The target is an acyltransferase from Actinomycetota.

Target sequence: MVARRLLGWDVAPTAFIGRSIISATHVTLGAGSSIGPFNVIRHLERLELGEGASIGSRNHILGVPAGDAVFRHSPRREAALVMGRYAMVTVAHEIDCSDRVEIGDYASFAGFRSQILTHSLDLVRDRFVTAPVAIGAHSAVMSGCILQNGTTVPARSVVSAGSVVTTKLTEELTFYRGNPAEAVRPLPERLKFFHREGHMGQG

Starting minibinder sequence: MDYAKGFFAEEIMLALFEMLSYVEDDDDMDEIFDFMEEFEDNPDDPEVRERFNELIDEFAPDMFNGDPDKVEAFKVRRR

A model of the two together, with the target as the first chain:
């Protein structure tokens, strides 16, 4: 782990990195965090895993280098993946980090084969634009979902498998479903799943 | 052994939320929510584990397009 600090990475002694391709300017792996095998993580300015956070296997997490002219109209973008304490990215996901992707404390980008997009083409202005995506604390996004650029999953919420999130969703403790994803019903507040390690924090 | 108790519980809850994705009837959703609460209170109870497998048989075929081998494998991995 000492050699990784010499490469500009801050990797806790208890963190684990499996057989993956990782190319990022700044890497921070908290205590007990892990990256499994066969991931491709490239062109990030920043990769942060909080304490106990994990990236599973076969994920493609790809950014675009800072200063690339393709995004000259998004000068504040940050090619970053930021995962809170005990956050999870599970298996076979595609995550576009042209802008920042945040996964909150105890949140799970779960199941398999979901996609996050942080860029789009503005056809009216003929330009590529970026917008960050955030998944709130203690939330879960199930298999086969698409989160479009600039969207938000609120805290303590669940996005049903196969859904497409197209807006900044706002209601906490809510089960969302569909394309576009819409509130279906409230989730039971007393489920311990939503209160792991104390209270929902401010992400 | 015991090292997986907390981790196993989280995997079960995520599996139950995945199953919930294939349920449209409010009463069926309530049944799954009720089980989630029971499981969180009694994760080691053999009757709770058996009920989890019953829920898998009832709802998981839609998750796997009716593939019975995947349904059975899902039960083994969650116990």
């Amino acid at each position: 782990m000492v050699a990784r600090r010499l490469l500009g990475w801050d990797v806790a002694p208890t963190a684990f990195i499996g057989r993956s391709i990782i190319s990022a300017t700044h890497v921070t792996l908290g205590a007990g965090s892990s990256i499994g095998p066969f991931n491709v993580i490239r062109h990030l300015e920043r990769l942060e895993l909080g304490e106990g956070a994990s990236i599973g296997s076969r994920n493609h997490i790809l950014g675009v280098p800072a200063g690339d002219a393709v995004f000259r109209h998004s000068p504040r973008r940050e090619a970053a993946l930021v995962m809170g304490r005990y956050a999870m990215v599970t298996v076979a996901h595609e995550i576009d980090c042209s802008d920042r992707v945040e996964i909150g404390d105890y949140a799970s980008f779960a199941g398999f084969r979901s996609q996050i997009l942080t860029h789009s083409l503005d056809l009216v202005r003929d330009r590529f634009v970026t917008a960050p995506v955030a998944i709130g604390a203690h939330s879960a996004v199930m298999s086969g979902c698409i989160l479009q650029n600039g969207t938000t999953v609120p805290a303590r919420s669940v996005v049903s498998a196969g859904s497409v999130v197209t807006t900044k969703l706002t209601e906490e403790l809510t089960f969302y479903r569909g394309n576009p994803a819409e509130a279906v019903r409230p989730l039971p507040e007393r489920l311990k799943f939503f209160h792991r390690e104390g209270h929902m924090g401010q992400g | 052994m015991d090292y997986a108790k907390g981790f196993f519980a989280e995997e079960i809850m995520l599996a139950l939320f995945e199953m919930l994705s294939y349920v449209e009837d409010d009463d069926d959703m309530d049944e799954i929510f009720d089980f989630m609460e029971e499981f969180e209170d009694n994760p080691d109870d053999p009757e709770v584990r058996e009920r989890f497998n019953e829920l898998i048989d009832e709802f998981a075929p839609d998750m796997f397009n009716g593939d019975p081998d995947k349904v059975e494998a899902f039960k083994v991995r969650r116990r």

Every structure and binding effect described here is a computational prediction, not a measurement.

What is modeled first is L14V/E18D, and it appears to impair binding. The binder's Leu14 rests against target Ser108, Ala110 and Phe193, while Glu18 hydrogen-bonds to the side chain and backbone of target Ser143. Both replacements are shorter and seem to lack the reach: valine only grazes the surface, and aspartate loses the hydrogen bonds. The starting design remains the parent sequence.

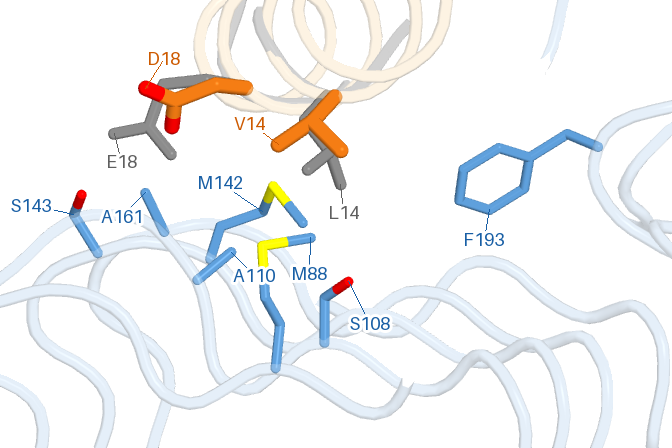
L14V/E18D near target Ala110, Met142, Ser143 and Phe193, with old side chains in gray, new ones in orange and target residues in blue. In every panel, a dashed line is a polar contact in that particular model; the text counts only contacts that most of the models share.

The M13V/L20F/S21W/E40Y variant is predicted to bind far more weakly than the parent sequence. No reliable complex emerges, so only the old contacts offer clues. Binder Ser21 hydrogen-bonds to target Ser160 and Ala161, where tryptophan may be too bulky, and binder Glu40 accepts hydrogen bonds from the backbone of target Lys192 and Phe193. No single replacement can be blamed.

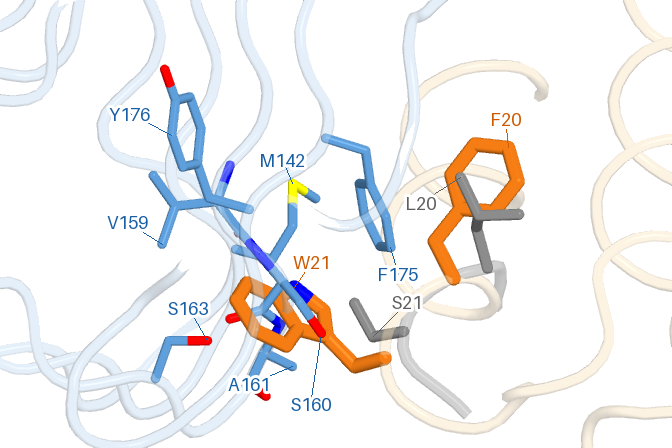
S21W and L20F laid onto the parent pose, near target Ser160, Ala161 and Phe175.

The binder with L14Y/E18M/V23Y/F33E should, according to the model, bind much less avidly than the parent sequence. It too has no dependable placement. Methionine cannot reproduce Glu18's hydrogen bonds to target Ser143, tyrosine may crowd the Leu14 site, and Glu33 puts a charge where phenylalanine covered target Leu187 and Pro188. Any of these could contribute.

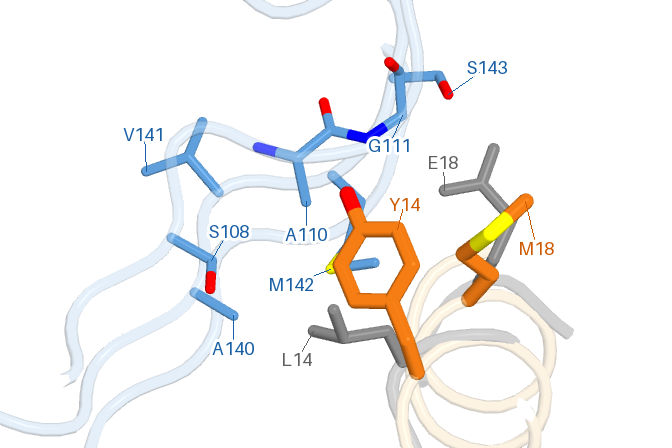
L14Y and E18M laid onto the parent pose, near target Ala110, Met142 and Ser143.

Carrying E10A/Y22I/M29I/F33M, the binder is predicted to form a weaker interaction than the parent sequence does. Ala10 gives up the salt bridge to target Arg196, Ile22 loses the contact with target Ala161, and Met33 no longer reaches target Leu187. Ile29 still lies against target Arg185. The cost may be the sum of these losses.

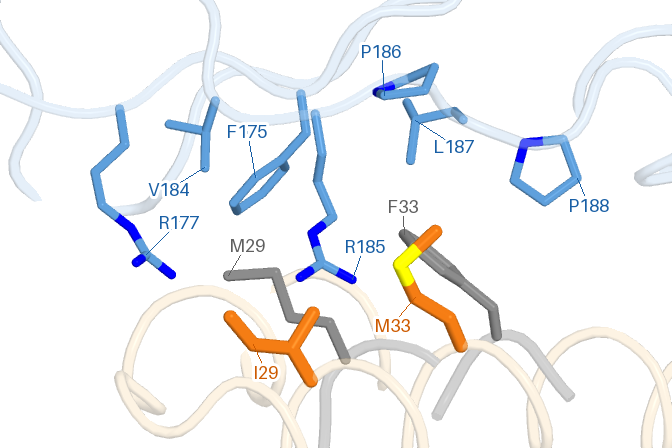
F33M and M29I beside target Arg185, Leu187 and Pro188.

The next model contains F7D/L20A, which appears to leave binding essentially unaffected. Binder position 7 has no lasting contact with either side chain. Ala20 loses leucine's contact with target Phe175 but keeps the backbone hydrogen bond to target Arg177. Binder Met29 now meets Phe175 and may compensate. The parent sequence is retained.

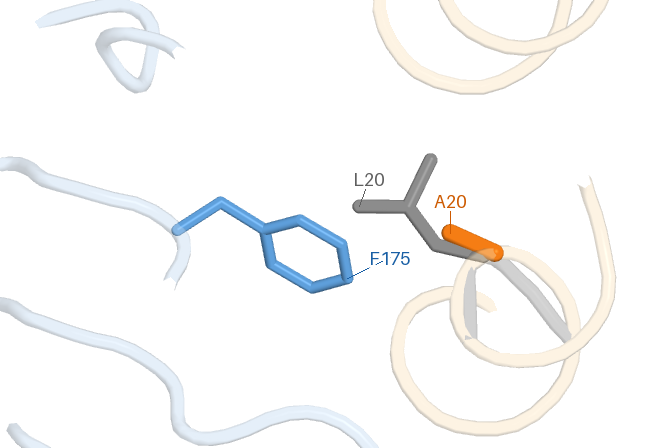
L20A next to target Phe175.

The L14F/L20I/D30N/E40R variant is expected to show much weaker binding than the parent sequence. The prediction settles on no convincing arrangement. Asn30 lacks the charge that paired aspartate with target Arg185, and Arg40 brings a positive hydrogen-bond donor to a site that used an acceptor, beside target Lys192. Phe14 may also be too large, but the effects cannot be separated.

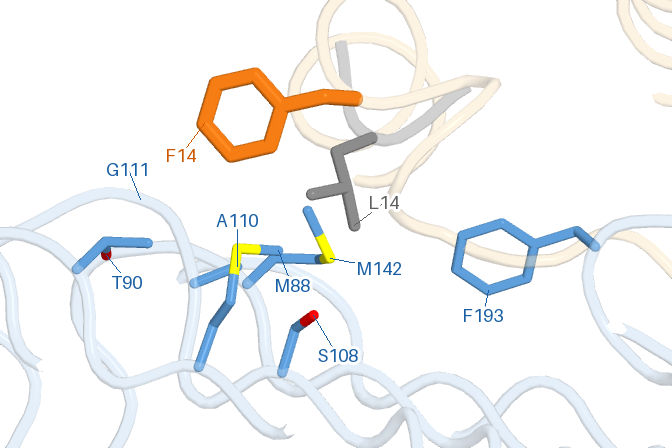
L14F laid onto the parent pose, among target Met88, Ser108, Ala110 and Phe193.

With L14M/D26Q, the binder should, by prediction, bind about as avidly as the parent sequence. Flexible, nonpolar Met14 keeps target Phe193 and exchanges Ser108 and Ala110 for Ala140. Binder Gln26 turns the salt bridge with target Arg185 into a hydrogen bond and preserves the backbone bond. Both look like workable substitutes, though neither is carried forward.

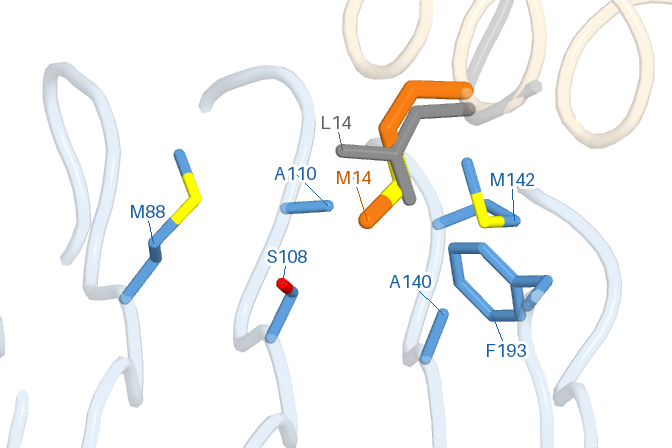
L14M among target Ser108, Ala110, Ala140 and Phe193.

Carrying V23I/E72P, the binder forms a predicted interaction that is stronger than that of the parent sequence. Ile23 keeps valine's backbone hydrogen bond to target Arg177, and Pro72 brushes target Val91, where glutamate had no persistent contact. These small differences hardly explain the gain, but the binder also shifts. Its Leu14 reaches target Met88, Ala73 meets target Phe112, and Asp34 pairs with target Arg190, while Ser21 loses some contacts. The new placement may be what helps. This variant becomes the parent sequence.

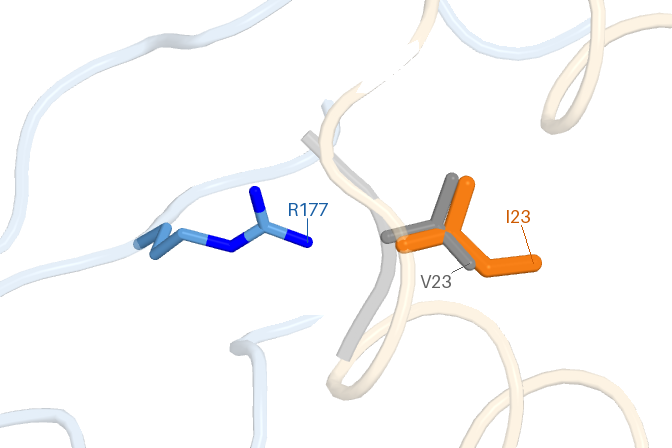
V23I beside target Arg177.

What is modeled in this case is F8T/E10D/V76S/R77F, and it appears to enhance binding. Binder Phe77 gives up arginine's contacts with target His199 and settles against target Phe16, Ser34, Ile35, Gly36 and Pro37, with a backbone hydrogen bond to Ser34. That largely nonpolar surface suits an aromatic ring. Binder Ser76 adds a hydrogen bond to target Ser54, Thr8 meets target Gly201, and Asp10 loses glutamate's hydrogen bonds to target His199 and Met200 but lies against Arg196 and Met200. Better anchoring of the binder's tail is a plausible cause, though no replacement is isolated. All four enter the parent sequence.

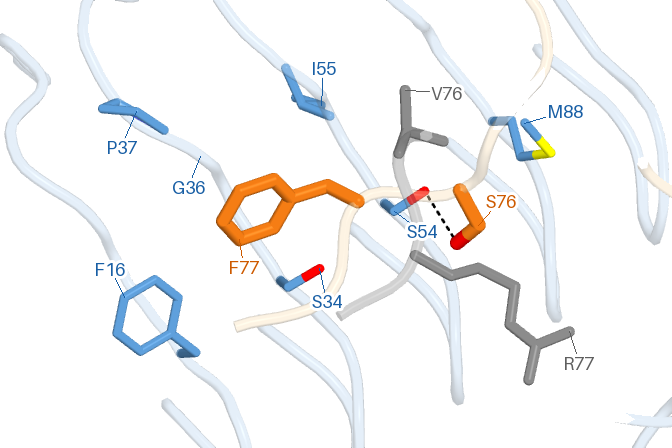
R77F and V76S near target Phe16, Ser34, Pro37, Ser54 and Met88.

The M29W/D69E variant is predicted to bind on par with the parent sequence. Trp29 adds target Phe175 to methionine's contact with Arg185, but binder Asp26 and Phe33 lose some of their hold on that arginine. Glu69 keeps the salt bridge to target Arg58 while releasing Arg113, Val91 and Phe112. Gains and losses may cancel, and the parent sequence stands.

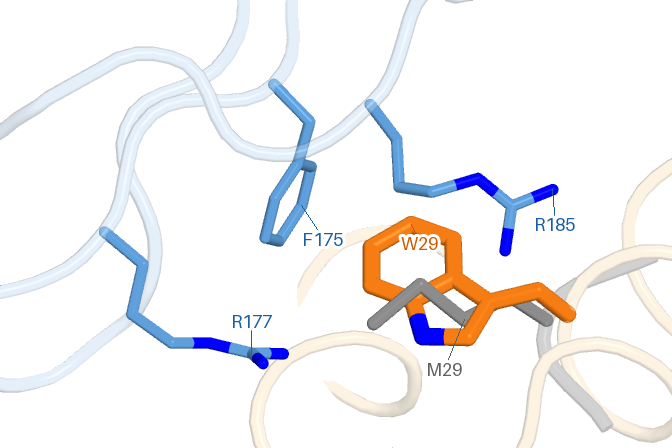
M29W near target Phe175, Arg177 and Arg185.

The binder with F33Y/R79H is expected to bind about as avidly as the parent sequence. Tyr33 preserves the ring's contacts with target Arg185, Leu187 and Pro188 and adds a hydrogen bond to the Pro186 backbone. His79 loses arginine's contact with target Phe16. The extra hydrogen bond brings no evident net benefit, and the variant is not kept.

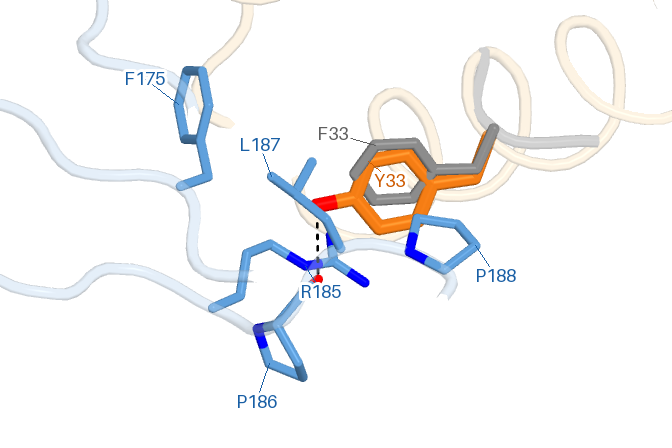
F33Y against target Arg185, Pro186, Leu187 and Pro188.

Carrying L20K/E40G, the binder is predicted to interact far more weakly than the parent sequence. No trustworthy complex is obtained. Lys20 would put a positive charge near target Phe175 and Arg177. Gly40 removes the side chain that engages target Leu191, Lys192 and Phe193, and may loosen the binder's second helix. Since alanine was tolerated at position 20, the loss of leucine alone is an unlikely explanation.

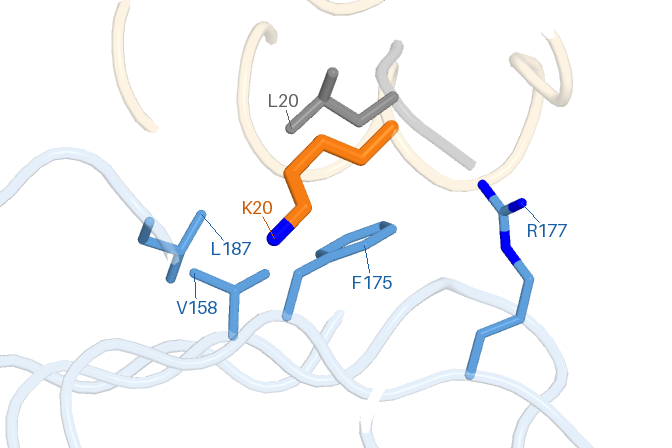
L20K laid onto the parent pose, near target Phe175, Arg177 and Leu187.

Modeling T8S/F33Y/E40Y/D44H suggests that it severely impairs binding. Binder Tyr40 touches target Lys192, Phe193, Arg196 and Met200 but lacks glutamate's hydrogen bonds to the target backbone. Binder Leu14 loses target Phe193, and His44 takes up target Gly201 as Ser8 lets go of it. Tyr33 was tolerated earlier, so suspicion falls mainly on position 40, without proof.

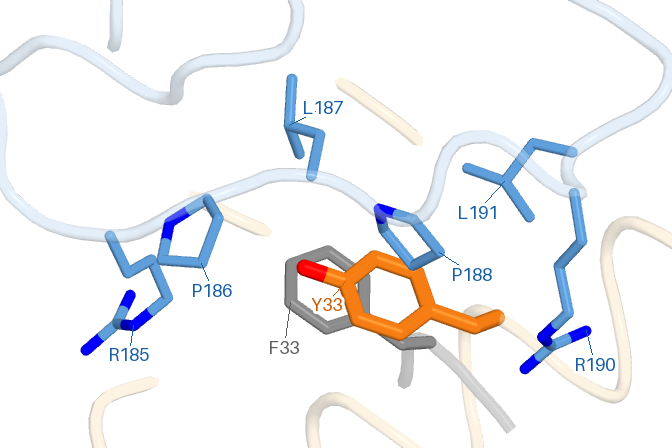
F33Y near target Leu187, Pro188 and Leu191.

The D10R/L20E variant is predicted to show far weaker binding than the parent sequence. The binder adopts a different pose, with Arg10 off the target and Glu20 hydrogen-bonded to target His60. In the original pose, Arg10 would face the like charge of target Arg196, and Glu20 would bring a carboxylate to target Phe175. Either could disfavor that arrangement.

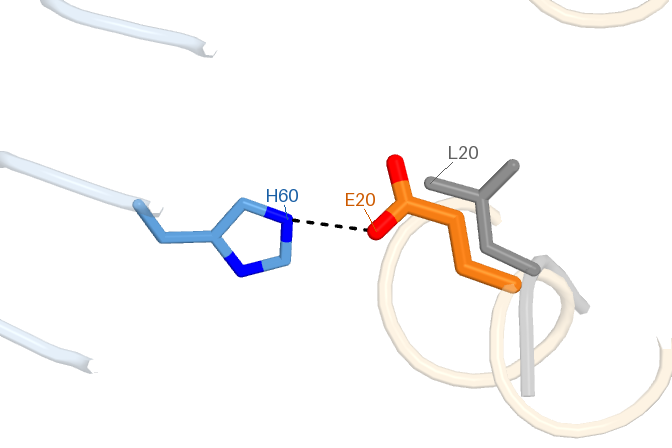
L20E and target His60, with the parent binder laid onto the new pose.

The binder with F17V/L20D/I23T/K75Y is expected to bind much less avidly than the parent sequence. Binder Phe17 normally sits among target Met142, Val158, Phe193 and Phe194, a hydrophobic cluster that valine probably cannot fill. The binder docks differently, with Val17 and Asp20 at target His60, Thr23 at target Arg58 and Tyr75 free. Both the missing ring and the acid at position 20 are suspects.

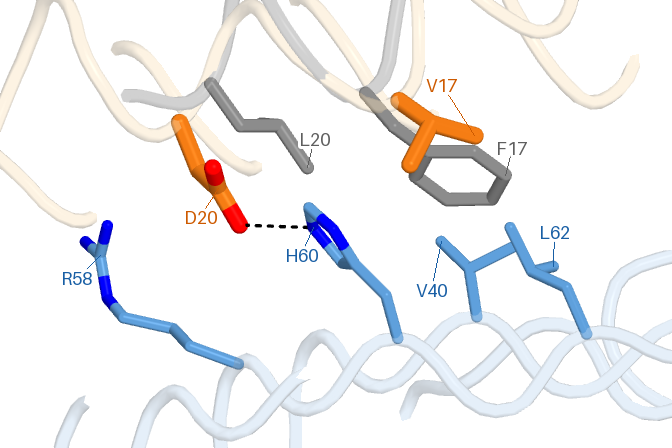
F17V and L20D near target Val40 and His60, with the parent binder laid onto the new pose.

Carrying L14G/S21N, the binder forms a modeled interaction far weaker than that of the parent sequence. Its placement is too uncertain to read. Glycine removes leucine's contacts with target Met88, Ser108 and Phe193 and is a poor helix former. Asparagine, though polar, may not fit where serine hydrogen-bonds to target Ser160 and Ala161.

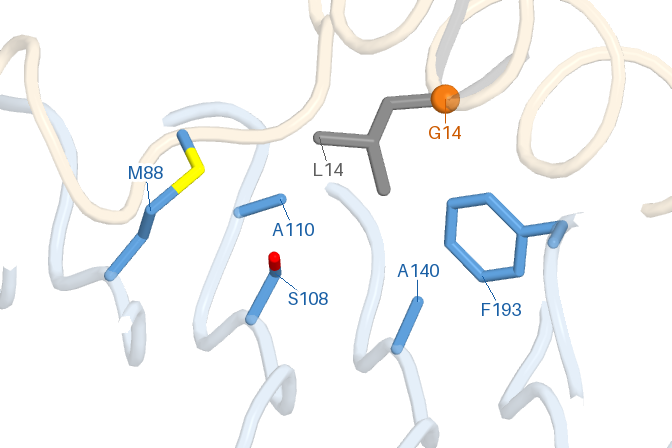
L14G laid onto the parent pose, near target Met88, Ser108 and Phe193.

The model with S21M/M29T/D30E/F74M points to greatly impaired binding. Met21 cannot make serine's side-chain hydrogen bonds, and Met74 loses phenylalanine's contacts with target Gly111 and Met142. The binder slides, so that Thr29 and Glu30 leave target Arg185 for Arg58 and Arg19, respectively, and Leu14 leaves target Met88 and Ser108. The new polar contacts apparently do not make up for the old ones.

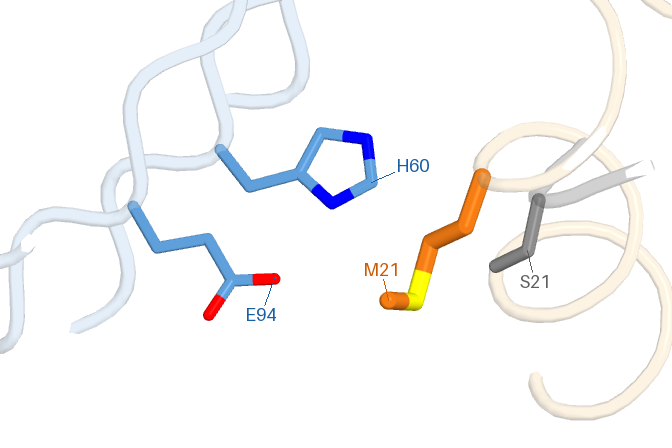
S21M near target His60 and Glu94, with the parent binder laid onto the new pose.

The M13W/D67M variant is expected to bind far more weakly than the parent sequence. Trp13 touches target Leu191 and Phe193, as methionine did, while Met67 trades a salt bridge with target Arg113 for contact with Phe112. Binder Glu40 loses its hydrogen bond to target Phe193, and Ser76 its bond to target Ser54. The bulky ring may disturb the fit, but the contacts only partly explain so large a drop.

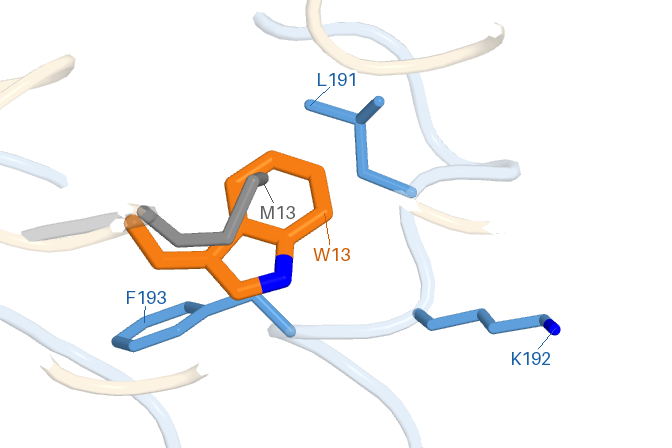
M13W beside target Leu191, Lys192 and Phe193.

The best design overall carries F8T/E10D/V23I/E72P/V76S/R77F. It is predicted to bind more strongly than the starting design, through a confidently modeled interface.

Final sequence: MDYAKGFTADEIMLALFEMLSYIEDDDDMDEIFDFMEEFEDNPDDPEVRERFNELIDEFAPDMFNGDPDKVPAFKSFRR

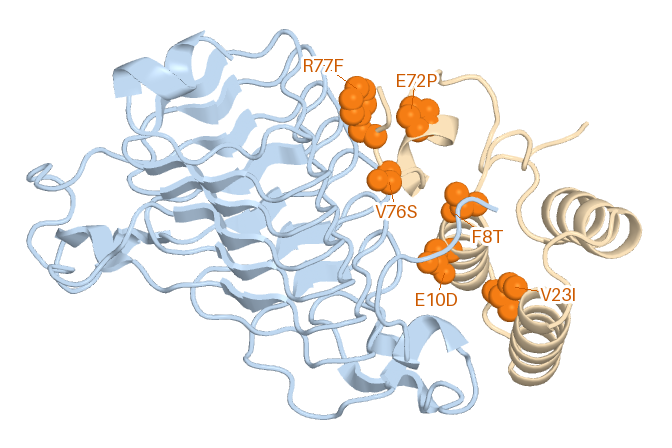
The final complex, with the target in pale blue, the binder in pale orange and side chains that differ from the start as orange spheres.

The predictions favor a first helix with nonpolar Met13, Leu14 and Phe17 gathered around target Phe193, the ring of Phe17 also reaching Met142, Val158 and Phe194. Leucine or methionine suits binder position 14. Polar side chains of the right length complete this face: Glu18 for target Ser143, and small Ser21 for target Ser160 and Ala161. Binder position 20 accepts leucine or alanine.

On the second helix, they favor phenylalanine or tyrosine at position 33 over target Leu187 and Pro188, and Glu40 against the backbone of target Lys192 and Phe193. Acidic binder residues face the target's positive charges: Asp26 and Asp30 at Arg185, Glu37 at Arg190 and Asp41 at Lys192, although glutamine can serve at position 26.

Toward the binder's C terminus, the favored design has Asp67 and Asp69 at target Arg113, Pro72 at Val91, Phe74 at Gly111 and Met142, Ser76 at Ser54, and Phe77 on the patch around Phe16 and Pro37.

The changes to avoid are charge at binder position 20, very small or aromatic residues at 14, larger residues at 21, tryptophan at 13, and the loss of Phe17, Glu18 or Glu40. Each appears only alongside other replacements, so these warnings are inferences from the predicted patterns.